The binder covered a broad surface of its target, a DUF4440 domain-containing protein from Bacillaceae, where aliphatic and aromatic side chains lay among polar and charged ones. All structures and binding effects described here were inferred by computation, and none was observed experimentally.

Target sequence: MEQSHSNIQVRQDTRKLGEILSDDFFEIGSSGNTCNKEDCLESGVILTEMSLHNYQINLLADDVILATYYLVDKTRNRNTLRSSIWKHINGRWQLYFHQGTKTELQLVEFRNNRKNL

Starting minibinder, 78 residues: MSKTAREFIEEVSKESPELGKELEETFEILEKYMSPEDLDRFVSSIVEALSKAGYSKKEQAIAFLDAAEALLFFLRDN

Predicted starting complex, target first:
Amino acid sequence: MEQSHSNIQVRQDTRKLGEILSDDFFEIGSSGNTCNKEDCLESGVILTEMSLHNYQINLLADDVILATYYLVDKTRNRNTLRSSIWKHINGRWQLYFHQGTKTELQLVEFRNNRKNL
Amino acid sequence: MSKTAREFIEEVSKESPELGKELEETFEILEKYMSPEDLDRFVSSIVEALSKAGYSKKEQAIAFLDAAEALLFFLRDN
């Protein structure tokens, strides 16, 4: 993952991300900061050492999805729980909401809790 | 690559070789962040939910690619 590839992909990713985020997209970061669509599109992209676990979708309506997962962030030495709401708007799925929450829950405990749900 | 992911790529490629290639490239990237089991869950969760809601295979592929792009953005941006 080289800087030159990152710069080209960031420009292309930003344009594609602009099509994926709904116009009223809102994010609550795991640090408690917030950003709207403009803020997220202006952000730089820094690759981190992360792994994603236990992605799950709940179809709340034919056009509304809640997605949840557990994220291990080795770069920041923390784990977070993630939630996203997607809506099907004007013929495409758009990301409406994303939130990260820091957790002390370990992955095995998270998996056990999911089994009871 | 998981069996479910391979099957999804094959089904999509029959309808759109271009989307099939995008899926292959995307799976190679996602494998850096997910175990085979978690990638299979990511794929099957999207496919099963959207199939239940009546979306076509092509629509499922596009939704998957957009979900993956958003994931890769959030893996980098926090």
């Amino acid at each position: 993952m080289e800087q030159s590839h990152s710069n080209i992909q960031v420009r292309q990713d930003t344009r594609k991300l602009g099509e994926i985020l709904s116009d009223d997209f809102f994010e609550i970061g795991s640090s408690g900061n917030t950003c709207n669509k403009e803020d997220c599109l202006e952000s730089g992209v820094i690759l981190t050492e992360m792994s994603l676990h236990n992605y799950q979708i709940n179809l709340l309506a034919d056009d509304v999805i809640l997605a949840t997962y557990y994220l291990v962030d080795k770069t920041r030495n923390r784990n977070t729980l993630r939630s996203s709401i997607w809506k099907h708007i004007n013929g495409r799925w758009q990301l409406y909401f994303h939130q990260g929450t820091k957790t002390e829950l370990q992955l095995v405990e998270f998996r056990n809790n999911r089994k009871n749900l | 690559m998981s069996k479910t992911a391979r099957e999804f790529i094959e089904e999509v490629s029959k309808e759109s070789p271009e989307l099939g290639k995008e899926l292959e490239e995307t799976f190679e990237i996602l494998e850096k962040y997910m175990s085979p089991e978690d990638l299979d869950r990511f794929v099957s969760s999207i496919v099963e939910a959207l199939s239940k809601a009546g979306y076509s295979k092509k629509e499922q592929a596009i939704a998957f690619l957009d979900a993956a792009e958003a994931l890769l953005f959030f893996l980098r941006d926090n």

The starting design, the first incumbent, made most of its contacts through helices 3 and 4. Helix 3 ran from target His53 toward Asp62, while helix 4 lay against target Ile20, Met50, Tyr69 and Trp86, among others. Each step was made on the incumbent and compared with it, and substitutions were carried forward only when their variant became the new incumbent.

Step 1 made Asn78→Trp at the binder's C-terminus. The variant was predicted to bind more weakly and was set aside. The backbone of Asn78 had formed a hydrogen bond with target Arg76, whereas the tryptophan rested against target Cys35 and Ser43. Contacts along helix 3 also changed in both directions, so no single cause was evident.

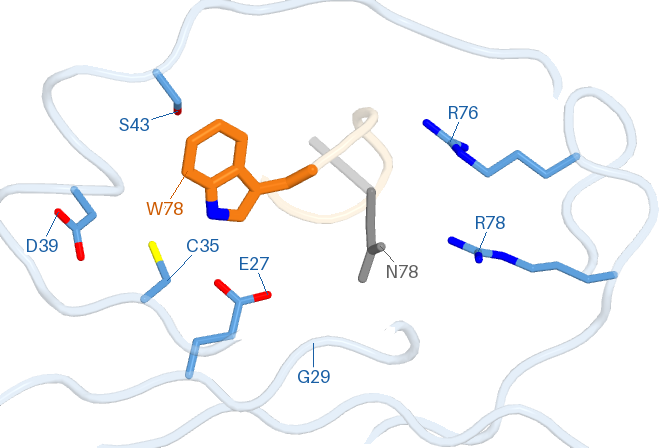
Asn78→Trp near target Cys35, Ser43 and Arg76, with the old side chain in gray, the new one in orange and target residues in blue. In every panel, a dashed line is a polar contact in that particular model; the text follows the consensus of the predictions, so the two can differ.

Step 2 combined Asp38→Thr in helix 3 with Asp66→Asn and Asp77→Glu in helix 4. Together they were predicted to destabilize the complex greatly, and all were dropped. Asp38 had hydrogen-bonded to target His53 and the backbone of Asn54. Threonine bonded to the backbone of target Leu52 instead, and binder Arg41 lost its contacts with target Asn54 and Tyr55. Asn66 stayed on target Ile20 and added Trp86, while Glu77 no longer sat close to the like charge of target Glu27. Disruption around position 38 seemed the likeliest cause, although that substitution was not tested alone.

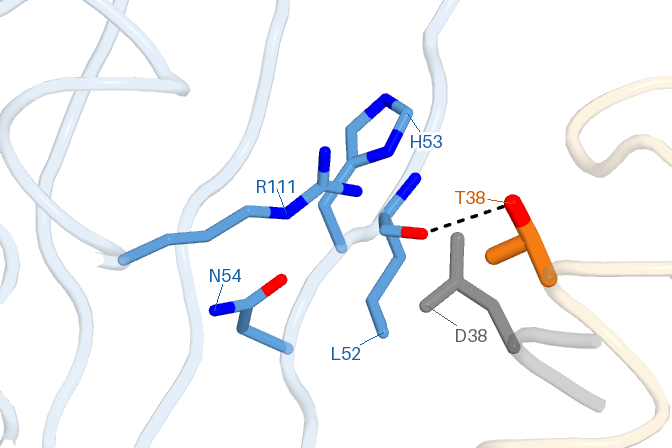
Asp38→Thr beside target Leu52, His53 and Asn54.

Step 3 tried Asp66→Met in helix 4, which left predicted binding essentially unchanged and the incumbent in place. Both side chains lay against target Ile20. Methionine is the more natural partner for an isoleucine, but it found no additional contact.

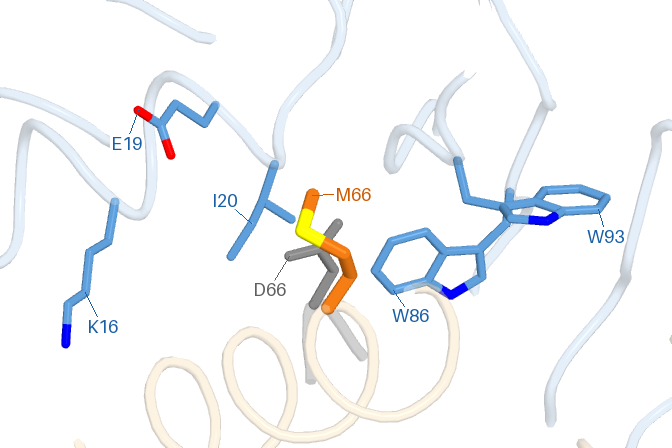
Asp66→Met near target Lys16, Ile20 and Trp86.

In step 4, Leu75→Met in helix 4 was predicted to stabilize the complex, and the variant became the incumbent. Like the leucine, methionine made a backbone hydrogen bond to target Thr48 and touched target Met50 and Leu71, but it also reached target Leu52. Its longer, unbranched side chain probably adapted better to this hydrophobic patch.

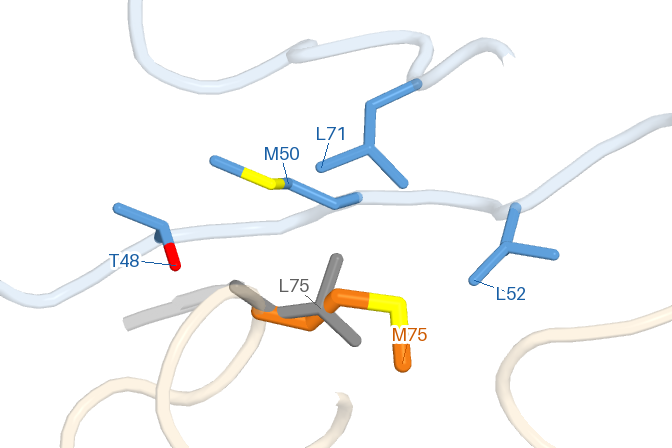
Leu75→Met among target Thr48, Met50, Leu52 and Leu71.

Step 5 brought together Ile29→Gln in helix 2 and Phe74→Ser and Asp77→Phe in helix 4. This design was predicted to bind far more weakly and was discarded. Position 29 had no lasting contact with the target in either form. The Phe74 ring had lain against target Glu27, Leu95 and His98, and serine offered only a hydrogen bond to target Tyr69. Phe77 gained contacts with target Glu27, Cys35 and Cys40, but binder Met75 lost its bond to target Thr48. Removing the ring at 74 plausibly left a costly gap, though the other substitutions may have contributed.

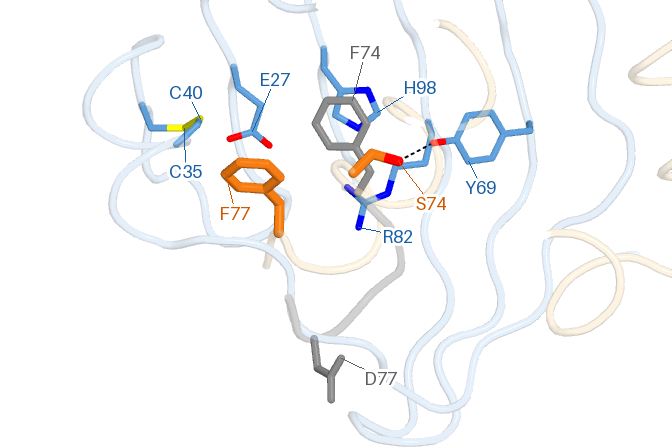
Asp77→Phe and Phe74→Ser near target Glu27, Cys40, Tyr69 and His98, with the old binder laid onto the new pose.

Step 6 introduced Ala53→Leu in helix 3. The variant was predicted to bind more tightly and replaced the incumbent. Leucine kept the alanine's partners, target Leu59 and Asp62, and binder Ala49 now also met Leu59. Elsewhere, binder Phe74 reached target Phe25, binder Tyr55 lost its hydrogen bond to the backbone of target Asp62, and binder Ala63 left target Trp93. Fuller burial of Leu59 by the larger side chain may have outweighed those losses.

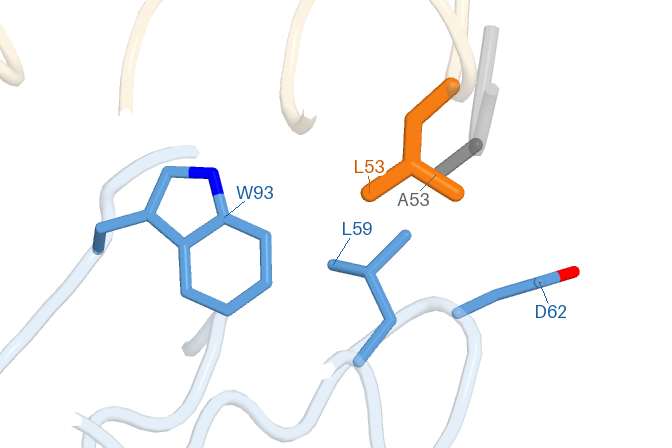
Ala53→Leu beside target Leu59, Asp62 and Trp93.

Step 7 placed Ala67→Phe in helix 4, with no appreciable effect on predicted binding, so the alanine stayed. It had only grazed target Trp86, whereas the ring met target Ile65, Trp86 and Trp93. However, binder Tyr55 parted from target His88, and binder Leu71 from target Tyr55, which may have offset the new packing.

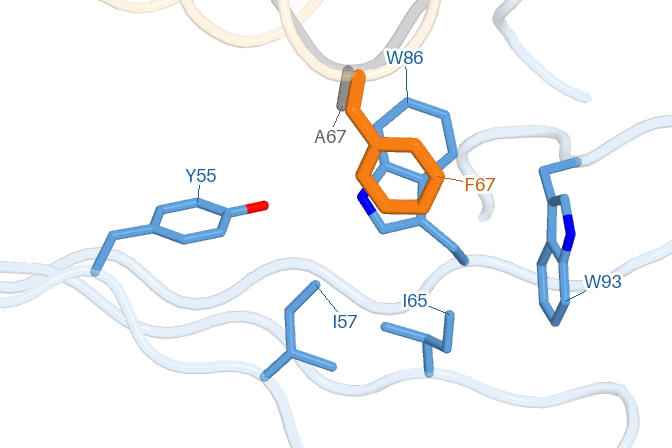
Ala67→Phe facing target Ile65, Trp86 and Trp93.

Step 8 made Asn78→Tyr at the C-terminus. Predicted binding was about the same, and the incumbent stood. Asn78 had no persistent target contact in this incumbent, and the tyrosine merely brushed target Arg76, so little was gained or lost.

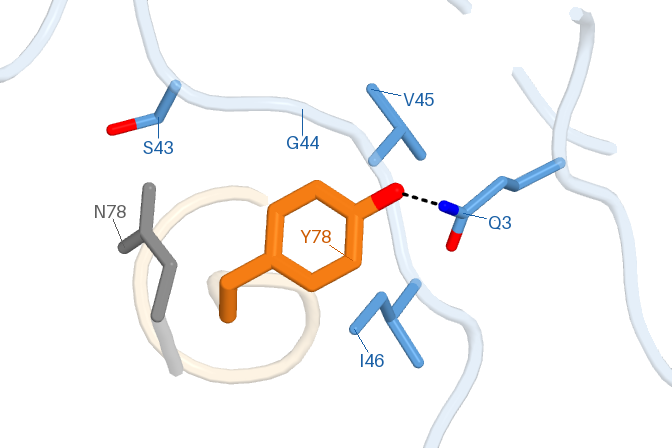
Asn78→Tyr near target Ser43, Gly44, Val45 and Ile46.

Step 9 joined Met34→Ala, in the loop before helix 3, with Asp66→Ser and Ala67→Phe in helix 4. The set was predicted to stabilize the complex, and all three entered the incumbent. Ala34 still touched target Leu52, Ser66 still touched target Ile20, and Phe67 again met target Ile65, Trp86 and Trp93. Binder Asp38 and Phe42 now also reached Leu52, perhaps using room left by the methionine, although binder Leu50 drew away from target Trp93. Since Phe67 alone had been neutral, the gain appeared to need at least one of its companions, but their shares could not be separated.

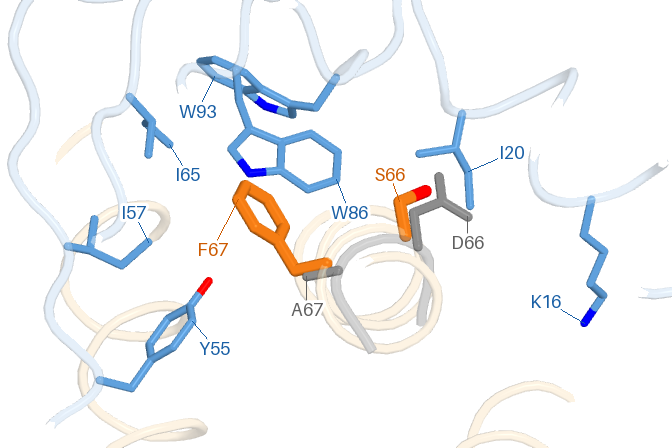
Asp66→Ser and Ala67→Phe near target Ile20, Ile65, Trp86 and Trp93.

In step 10, Phe42→Leu in helix 3 made little difference to predicted stability and was not kept. Phenylalanine had touched target Leu52 and Tyr55, and leucine held only the tyrosine. Binder Leu71 regained that same tyrosine, while binder Phe67 lost target Ile65. A smaller hydrophobic side chain apparently sufficed here.

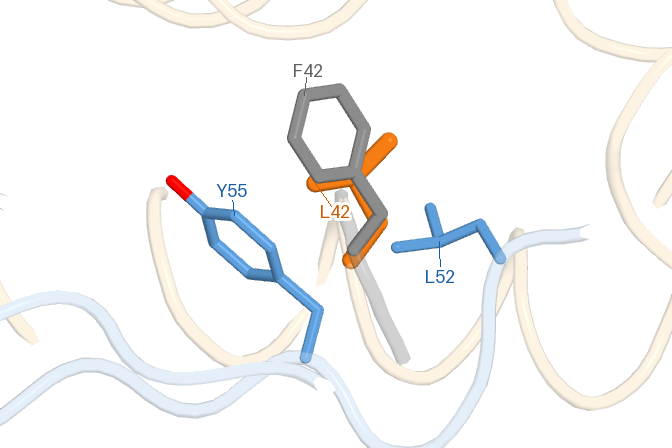
Phe42→Leu beside target Leu52 and Tyr55.

Step 11 made Tyr55→Thr in the binder's loop between helices 3 and 4. The variant was predicted to bind about as tightly as the incumbent, which was retained. The tyrosine had both rested on and hydrogen-bonded to target Trp93, while threonine made no lasting contact. Binder Leu50 came back against Trp93, possibly compensating.

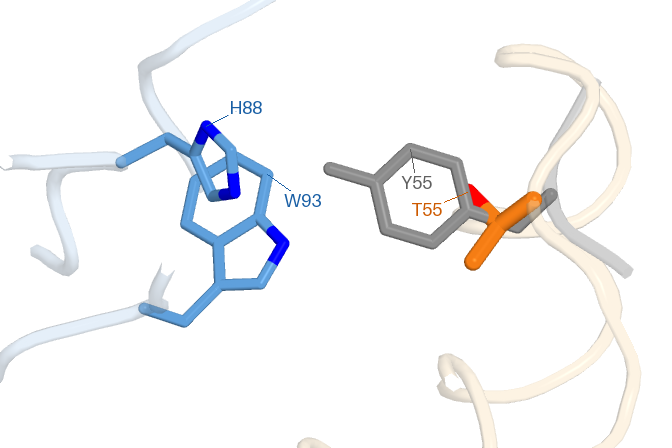
Binder Tyr55→Thr near target His88 and Trp93.

Step 12 combined Leu50→Ala in helix 3 with Phe74→Ser and Arg76→Lys in helix 4. These substitutions were predicted to destabilize the complex and were left behind. Ala50 gave up only faint contacts with target Ile65 and Trp93. Ser74 formed hydrogen bonds with target Tyr69 and, through its backbone, Arg82 and His98, but lost the ring's packing against target Glu27 and Leu95. Lys76 exchanged a backbone hydrogen bond with target Ile46 for a salt bridge to Glu27 and contact with Val45, and the binder shifted on the target. As in step 5, polar bonds seemed a poor replacement for the ring, though its role was again not isolated.

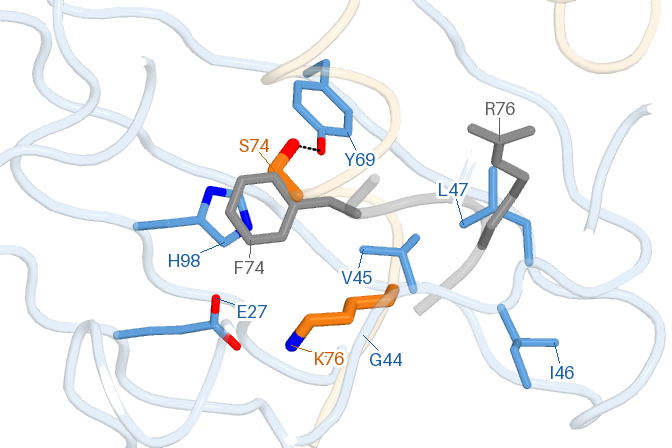
Phe74→Ser and Arg76→Lys near target Glu27, Val45, Ile46, Tyr69 and His98.

Step 13 returned to the binder's loop with Tyr55→Gln. Predicted binding held level, and the incumbent remained. Glutamine preserved the hydrogen bond to target Trp93 without the ring's packing, while binder Leu50 and Leu53 both gained contact with that tryptophan. Together with step 11, this suggested that neighboring residues could cover Trp93 when the tyrosine was absent.

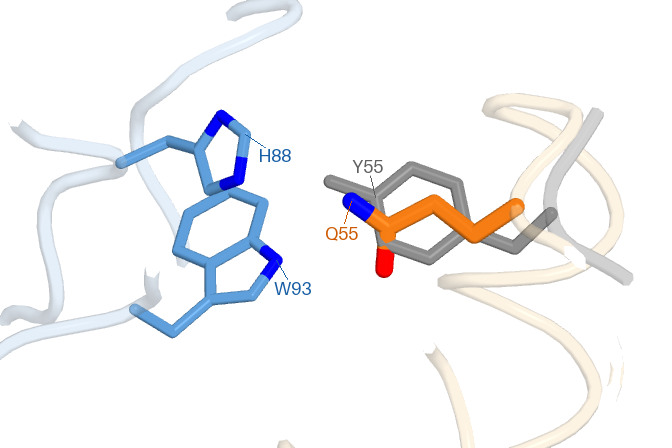
Binder Tyr55→Gln near target His88 and Trp93.

Step 14 made three substitutions in helix 4: Phe67→Trp, Phe73→Tyr and Asp77→Glu. The complex was predicted to be about as stable as before, and none was adopted. Trp67 kept the phenylalanine's partners and added packing and a hydrogen bond with target Tyr55. Tyr73 stayed on target Leu17 and bonded to target Ser43 and the backbone of Cys40. Glu77 lost the aspartate's bond to Ser43 and formed a salt bridge with target Arg82, but came close to target Glu27. Charge repulsion and the cost of stripping water from polar groups may have cancelled the new bonds.

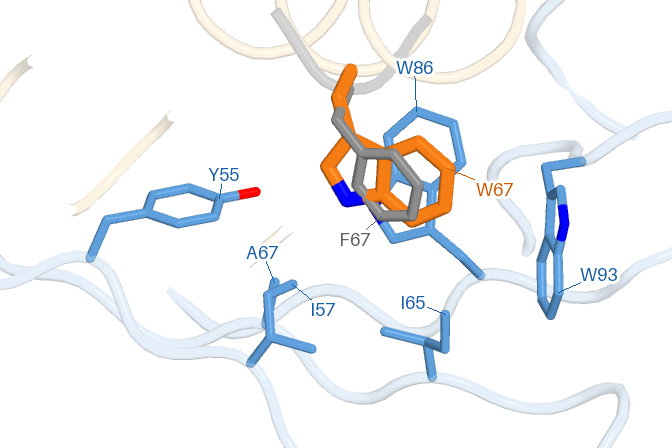
Phe67→Trp among target Tyr55, Ile65, Trp86 and Trp93.

With Leu71→Tyr in the binder's helix 4, the design of step 15 was predicted to bind more weakly, so leucine was kept. Tyrosine retained contact with target Leu52 and Tyr69, reached target Leu71 and hydrogen-bonded to the Leu52 backbone. Its neighbors lost ground, however: binder Ala34 left target Leu52, binder Met75 left target Leu71, and binder Arg76 lost its backbone bond with target Ile46. The larger ring probably crowded a patch that was already well filled.

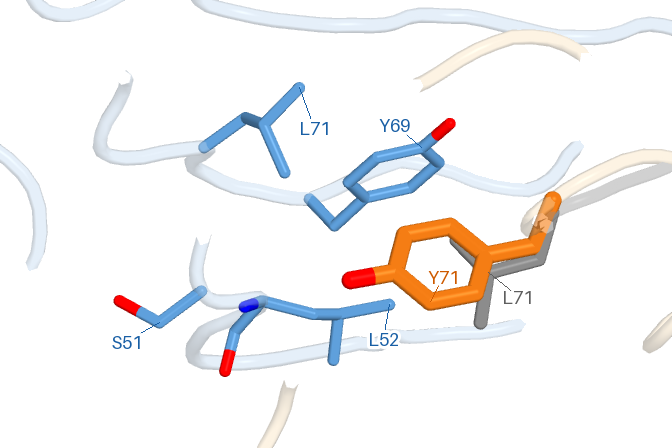
Binder Leu71→Tyr beside target Leu52, Tyr69 and Leu71.

Step 16 tried Glu69→Val in helix 4, which scarcely altered predicted binding and was not carried forward. Valine removed a negative charge near target Asp13, kept the contact with target Ile20 and added one with Lys16. These contacts did not explain the lack of a gain.

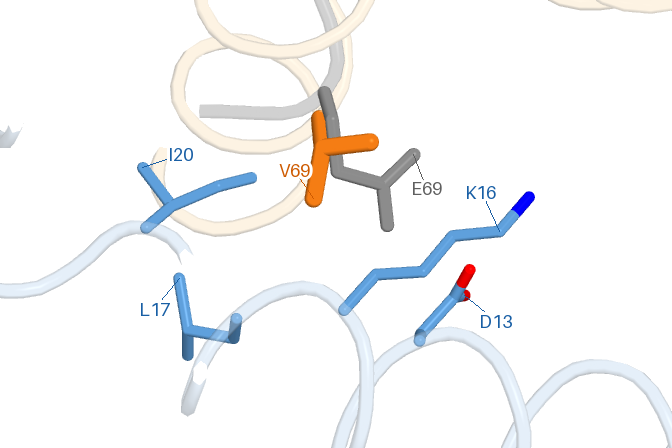
Glu69→Val near target Asp13, Lys16 and Ile20.

The best design overall was the incumbent from step 9, carrying Met34→Ala, Ala53→Leu, Asp66→Ser, Ala67→Phe and Leu75→Met. It was predicted to bind far more tightly than the starting design, and its interface was modelled with confidence.

Final sequence: MSKTAREFIEEVSKESPELGKELEETFEILEKYASPEDLDRFVSSIVEALSKLGYSKKEQAIAFLSFAEALLFFMRDN

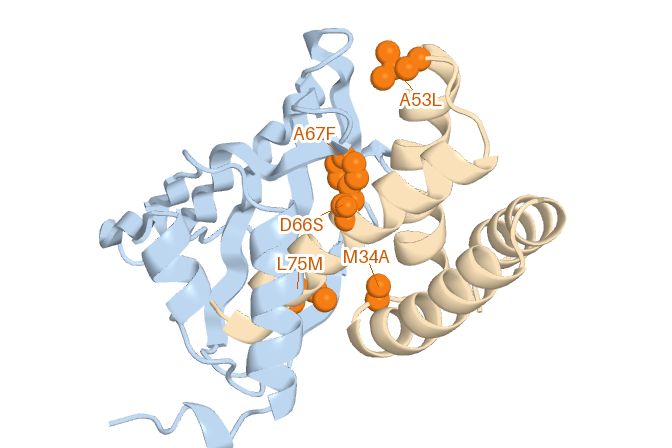
The whole final complex, with the target in pale blue, the binder in pale orange and the side chains that differ from the start as orange spheres.

For this target, the predictions favored well-fitted hydrophobic side chains along helices 3 and 4. The clearest preferences, each established by a single substitution, were a flexible methionine at binder position 75, against target Met50 and Leu71, and a leucine at 53, against target Leu59. Leucine suited position 71, beside target Leu52 and Tyr69. Evidence from combined substitutions supported keeping phenylalanine at 74, over target Leu95 and His98, and aspartate at 38, bonded to target His53 and Asn54. Nearby, binder Tyr33 paired its backbone with that of target Leu52 in both the starting and final designs. Phenylalanine at 67, against target Trp86 and Trp93, was favored only in company with the small residues Ala34 and Ser66.

Binder positions 42, 55, 66 and 69 tolerated the single substitutions tried there and appeared to offer some freedom. The predictions disfavored tyrosine at 71, tryptophan at 78, and the combinations that put serine at 74 or threonine at 38. Added hydrogen bonds brought no predicted advantage where existing packing was given up along with them.